# Binder design against BgtE-5845

The target is BgtE-5845 from Blumeria graminis.

Target sequence: MRPFQLLSAIAVFNSLKIVAGESYWDCKGIPILFRTVHAAVELAFTSQPGSISGYPSICRTTPLRTGPDERRQFPLTDTGARWQGGGITYYVEATRDKRHCEVFGTAGGVYKCTLVLRD

Starting binder sequence: QHHHISMDELKKPWKRNFLIFFKGSKALLKLIKKEIKKGDGSEKEEKEMRALFSYIKKEMLKAYKDYMKVEISGISDKKIEKKFDEDMKDV

Predicted complex (target, then binder):
């Protein structure tokens, strides 16, 4: 049936959109999406330290390694927009090789957000 | 424990999910285009199929932009759109 065939196409597309789920960090119920965090880590290592309203900032490195083990921080928004200054409600801390990546919230004191994997 | 997961490991499900979405959506666009070409439908049905085609293609471009910005550091929107047009040539 013609209407059924069109509805089938819509249903297939909606199913494809469901499969396209995204991992995120749960920050006291506020999701910070994988792509937001990834973009901030890219900025943390492609921008000069301090050049964006005081960020990226360089965390203390271990005495044994300074290059690829250097950790940097960059603030995050809960909207996916690039942080450009102002208050810091969330931030990422990561290494250049991206082997270590942690997301923190600041409300009520600094706390670690929980990674939720999506298939 | 979960602080041991690298960004590269997080990219695997992101990439897999994108590829399923994109490949499946492209196949769906080809089917819709084939149905439009048959010309069996009413004027209203054809209009609805063309609207769905346009909607799906827009959603594919949005997802493609999000994916390419993760895959290629610093890539511009103009360059992403060129790559999208090339990947969609067979539709």
């Amino acid at each position: 049936m013609r209407p059924f065939q069109l509805l089938s196409a819509i249903a297939v597309f909606n199913s494809l959109k469901i499969v396209a789920g995204e991992s995120y960090w749960d920050c006291k119920g506020i999701p910070i999406l994988f792509r937001t965090v990834h973009a901030a880590v890219e900025l943390a290592f492609t921008s000069q330290p301090g050049s964006i309203s005081g960020y990226p900032s360089i965390c203390r490195t271990t005495p044994l390694r300074t290059g690829p083990d250097e950790r940097r921080q960059f603030p995050l928004t809960d909207t996916g927009a690039r942080w450009q200054g102002g208050g810091i409600t969330y931030y990422v801390e990561a290494t250049r090789d991206k082997r270590h990546c942690e997301v923190f919230g600041t409300a009520g004191g600094v706390y670690k957000c929980t990674l939720v994997l999506r298939d | 424990q979960h602080h041991h997961i690298s960004m590269d490991e997080l990219k695997k499900p992101w990439k897999r999910n994108f590829l399923i979405f994109f490949k499946g959506s492209k196949a769906l666009l080809k089917l819709i285009k084939k149905e439009i070409k048959k010309g069996d439908g009413s004027e209203k049905e054809e209009k609805e199929m063309r609207a769905l085609f346009s909607y799906i293609k827009k959603e594919m471009l949005k997802a493609y932009k999000d994916y390419m910005k993760v895959e290629i550091s610093g890539i511009s929107d103009k360059k992403i759109e060129k790559k999208f047009d090339e990947d969609m040539k067979d539709v």

All structures and binding effects described here are computed, and none has been measured.

Round 1. The change is M7F, in the binder's first helix, where methionine rests against target F34, V37, H38, K98 and C101 and forms a backbone hydrogen bond with K98. Predicted binding is weaker than for the starting design, which remains the baseline. Phenylalanine keeps these contacts and reaches target W25, but binder N17 loses target A20. A rigid ring may fit this pocket less well than an aliphatic chain.

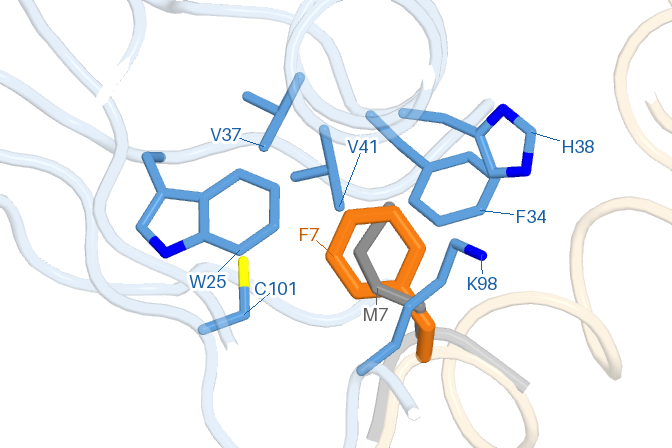
M7F among target W25, F34, V37, H38 and K98, with the old side chain gray, the new one orange and the target's residues blue. The close-ups each come from a single predicted structure, whose polar contacts are dashed; only those that persist from model to model count as bonds in the text.

Round 2. I5F, L28M and D66Q are made together. Loop residue I5 only grazes target R99, L115 and L117, first-helix L28 meets target A9, V12 and F13, and second-helix D66 forms a salt bridge with target R35. The combination scores below the baseline in the prediction. F5 settles against L115 and L117, M28 keeps leucine's partners, and Q66 touches R35 without the salt bridge. Losing that charge pair could matter, but the three effects cannot be separated.

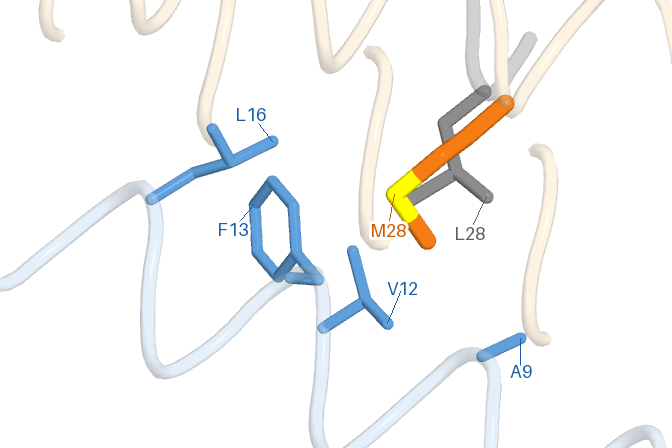
L28M beside target A9, V12, F13 and L16.

Round 3. I56L alters a second-helix residue that lies against target F13. The change is predicted to be damaging. Leucine still touches F13, but binder Y55 loses both that ring and its hydrogen bond to target K17, and binder K11 loses target F34. Isoleucine's particular shape may help its neighbours sit properly.

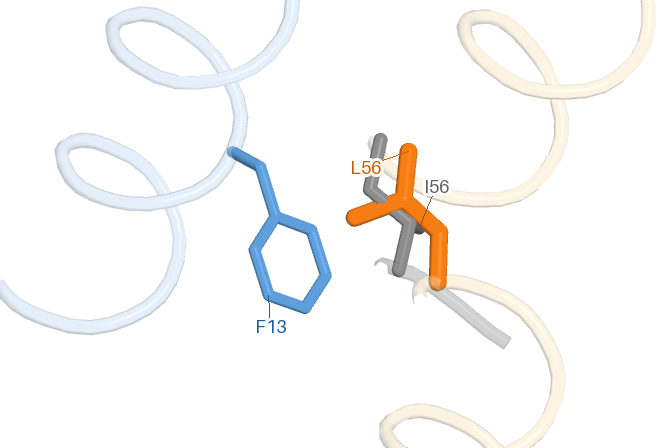
I56L next to target F13.

Round 4. N17H replaces a first-helix asparagine that touches target A20 and hydrogen-bonds to the backbone of target G21. Predicted binding is about the same, and N17 stays. Histidine retains both interactions, reaches target R118 and D119, and hydrogen-bonds to the D119 backbone. These additions may be worth little because the end of the target chain is likely to be mobile.

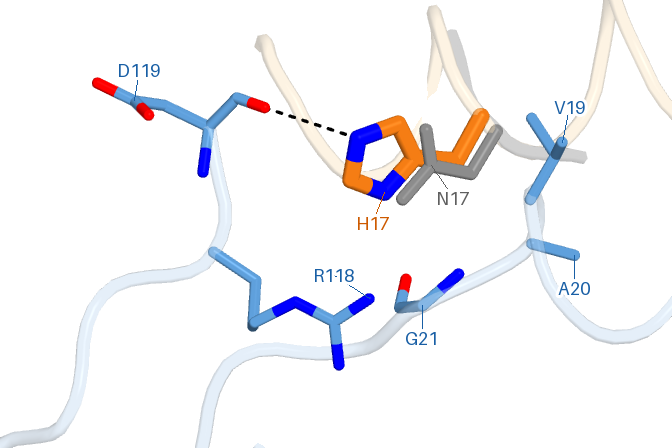
N17H with target A20, G21, R118 and D119.

Round 5. K69L falls in the second helix, at a lysine with no lasting hold on the target. It is predicted to be tolerated, without gain, so the baseline stands. Leucine also stays clear of the target, which probably explains the indifference. Elsewhere, a salt bridge appears between binder E35 and target R2.

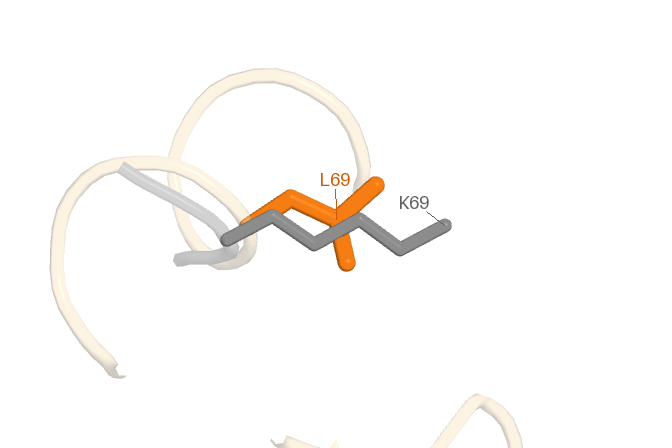
K69L, with no target residue near enough to draw.

Round 6. This round combines E35V, K69F and V70I. First-helix E35 brushes target Q5, K69 has no steady partner, and second-helix V70 sits against target F34 and H38. The variant comes out behind in the prediction. V35 meets target M1, F69 finds no partner, and I70 trades F34 for target R35 while keeping H38. Binder M49 and L52 gain target L6 and A9 respectively, but binder S73 loses its hydrogen bond to target E42. The second helix may have shifted, though no single change can be blamed.

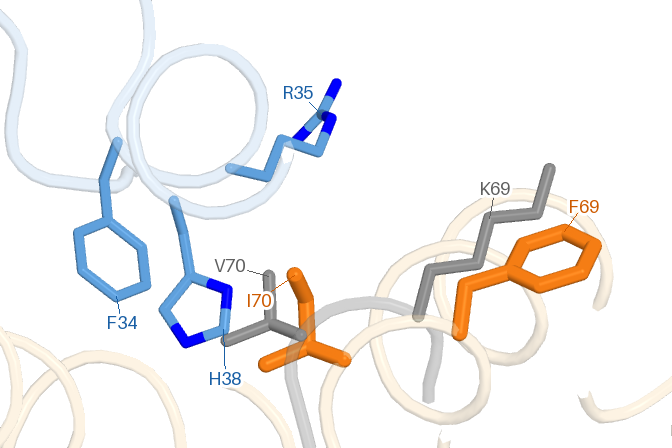
V70I and K69F near target F34, R35 and H38.

Round 7. V70D puts aspartate in place of the valine against target F34 and H38. Predicted binding is far weaker, and no reliable bound arrangement emerges. A likely reason is the cost of stripping water from a carboxylate to set it against a largely nonpolar patch.

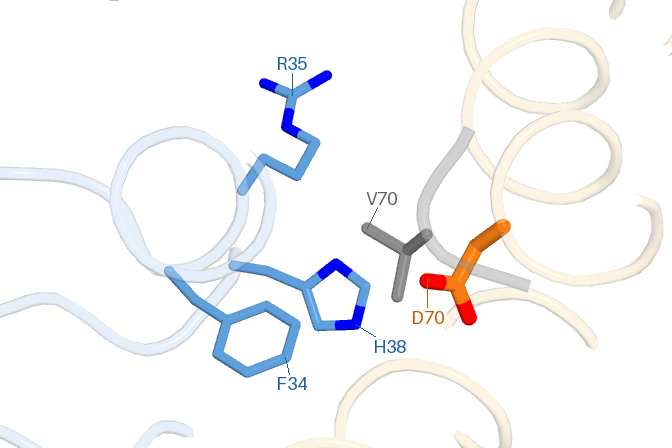
V70D with target F34, R35 and H38.

Round 8. W14Y changes a first-helix tryptophan that contacts target E22, F34 and R35. It is predicted to be advantageous and enters the baseline. Tyrosine keeps E22 and F34 but gives up R35. The contacts alone do not explain the gain, although a smaller ring with a polar tip may suit this partly charged surface.

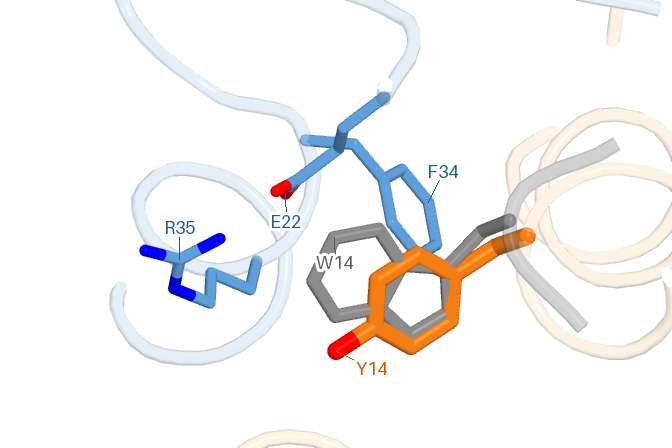
W14Y beside target E22, F34 and R35.

Round 9. Next is P13I, at a first-helix proline touching target D119. The variant scores above the baseline in the prediction and replaces it. Isoleucine keeps D119 and adds target L117. That hydrophobic contact may help, as may restoring the backbone NH that proline cannot offer to a helix.

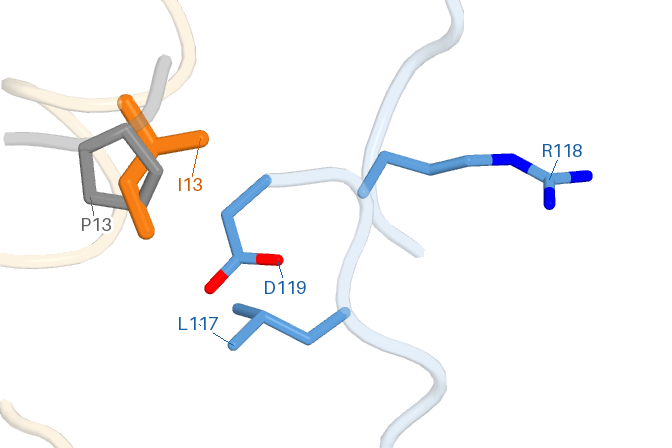
P13I alongside target L117, R118 and D119.

Round 10. I56W returns to the isoleucine against target F13. Predicted binding is weaker, so I56 is retained. Tryptophan touches F13 and target K17, and binder E45 gains target P3, but binder F21 and E59 both lose F13. As with leucine, replacing I56 seems to disturb the other residues gathered around that ring.

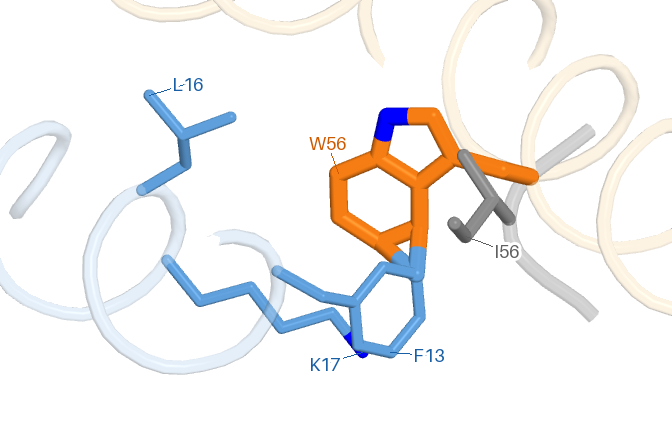
I56W with target F13, L16 and K17.

Round 11. M7Q substitutes glutamine for the methionine enclosed by target F34, V37, H38, K98 and C101. The variant falls far behind in the prediction, with no dependable placement on the target. Glutamine is close to methionine in length, so the probable trouble is a polar amide in a pocket that favors hydrophobic packing.

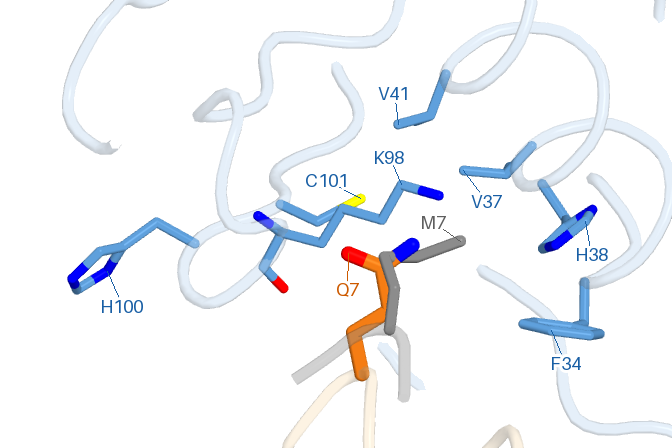
M7Q laid onto the earlier design's pose, among target F34, V37, H38, V41 and K98.

Round 12. D40E lengthens a binder loop residue that paired with target R2 in the starting design but has no steady contact in the baseline. The prediction is essentially unchanged, and D40 stays. Glutamate only skims R2, presumably too loosely to matter.

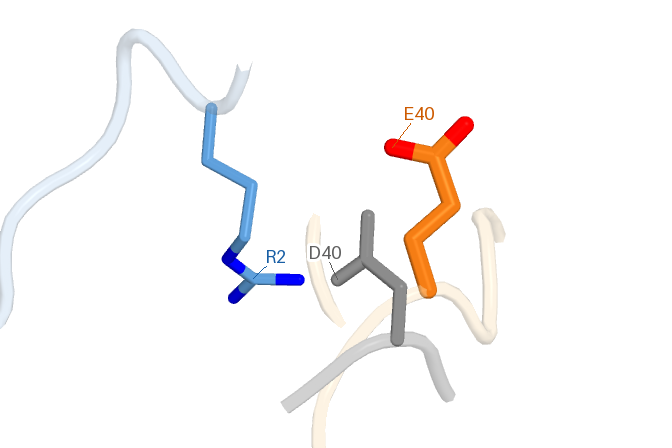
D40E near target R2.

Round 13. L10I, A63I and D66N are introduced together. First-helix L10 lies against target W25, F34 and L115. In the second helix, A63 has no steady partner and D66 forms its salt bridge with target R35. The set comes out ahead in the prediction, and all three changes are carried forward. Binder I10 adds target L117, I63 reaches target K17, and N66 touches R35 without the charge pair. Binder M7 gains target V41, while N17 loses its hydrogen bond to target G21 and L28 loses target V12. Added nonpolar packing may outweigh these losses, but the credit belongs to the set.

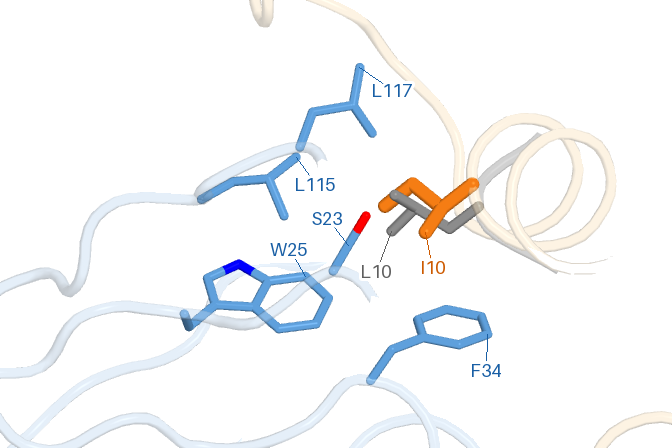
L10I among target W25, F34, L115 and L117.

Round 14. S25Y enlarges a first-helix serine that touches target F13 in the baseline. It is predicted to be severely damaging. Tyrosine contacts target F13 and L16 and hydrogen-bonds to the F13 backbone, but binder F21 loses target F13 and K17, and binder N17 loses target V19. The large ring probably crowds F21 out of place.

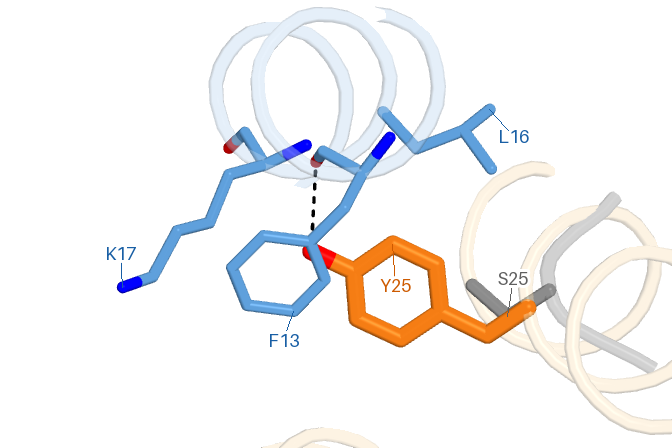
S25Y against target F13, L16 and K17.

Round 15. The changes are M7L, E59D and S73T. M7 fills its pocket, which now includes target V41, second-helix E59 touches target F13 and pairs with target K17, and loop residue S73 hydrogen-bonds to target E42. Together they are predicted to be tolerated, and the baseline is kept. L7 loses target V37 but holds the rest of the pocket, D59 and T73 preserve their predecessors' interactions, and binder M60 and V70 gain target F13 and F34 respectively. Each change conserves its chemistry, which may explain the tie, though opposing effects could also cancel.

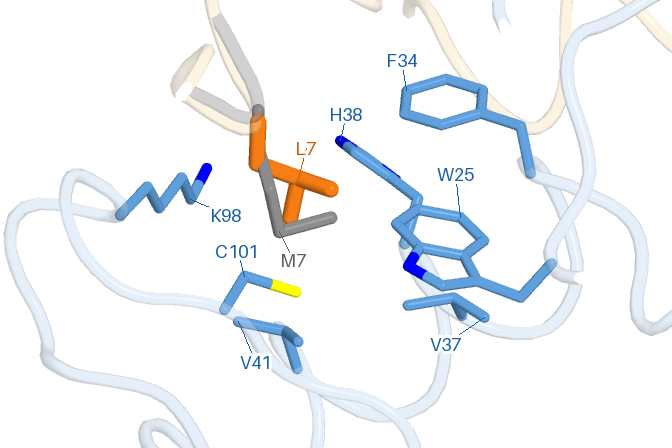
M7L among target F34, V37, H38, V41 and K98.

Round 16. M49L replaces a second-helix methionine that touches target M1. The variant scores level with the baseline in the prediction and is not adopted. Leucine keeps that contact, while binder E48 loses target L6. Either nonpolar side chain seems adequate at this edge of the interface.

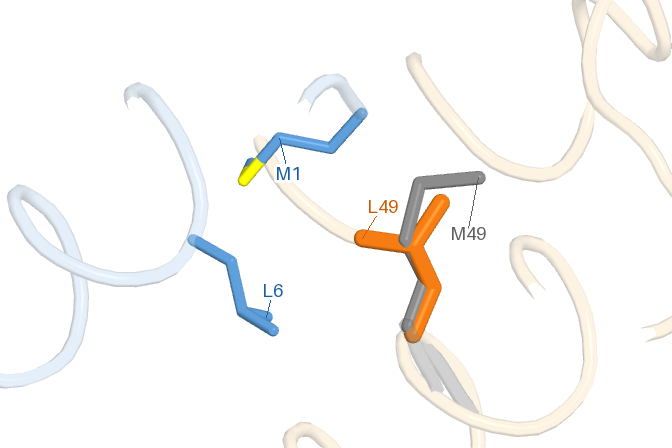
M49L near target M1 and L6.

The best design is the one from round 13, carrying L10I, P13I, W14Y, A63I and D66N. Its predicted binding is far stronger than the starting design's, and its interface is modelled with confidence.

Final binder sequence: QHHHISMDEIKKIYKRNFLIFFKGSKALLKLIKKEIKKGDGSEKEEKEMRALFSYIKKEMLKIYKNYMKVEISGISDKKIEKKFDEDMKDV

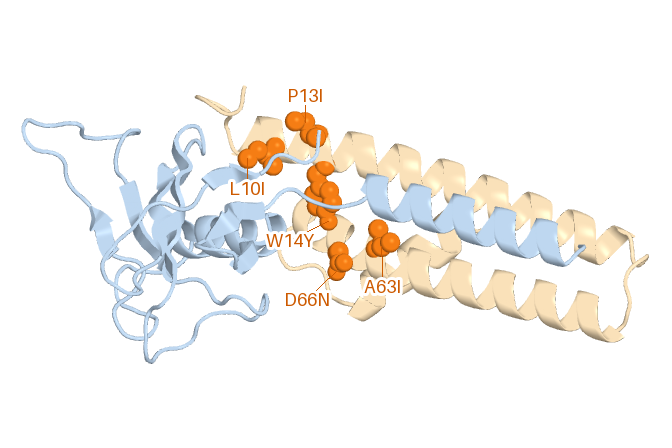
The final complex, with the target pale blue, the binder pale orange and the side chains that differ from the start as orange spheres.

The predictions favor a binder that covers two mainly hydrophobic regions. The first surrounds target F34. Binder position 7 needs a nonpolar, aliphatic side chain in the pocket lined by F34, V37, H38, V41, K98 and C101. Methionine serves, leucine is tolerated in combination, and phenylalanine and especially glutamine are disfavored. Nearby, tyrosine is preferred to tryptophan at binder position 14 and isoleucine to proline at 13, while binder I10 spans target W25, F34, L115 and L117. Position 70, against target H38, does well with valine and very poorly with aspartate.

The second region centres on target F13, ringed by binder F21, S25, L28, Y55, I56 and E59. Here the predictions favor a small residue at 25 and isoleucine at 56. Bulky replacements that gain contacts while displacing their neighbours are best avoided.

Around these regions, the best design pairs binder E59 with target K17 and binder R16 with target D119, and hydrogen-bonds binder S73 to target E42, but it does without a salt bridge to target R35. Single changes at binder positions 17, 40, 49 and 69 leave predicted binding about where it was, so close nonpolar fit around target F34 and F13 appears to matter more than extra contacts at the rim.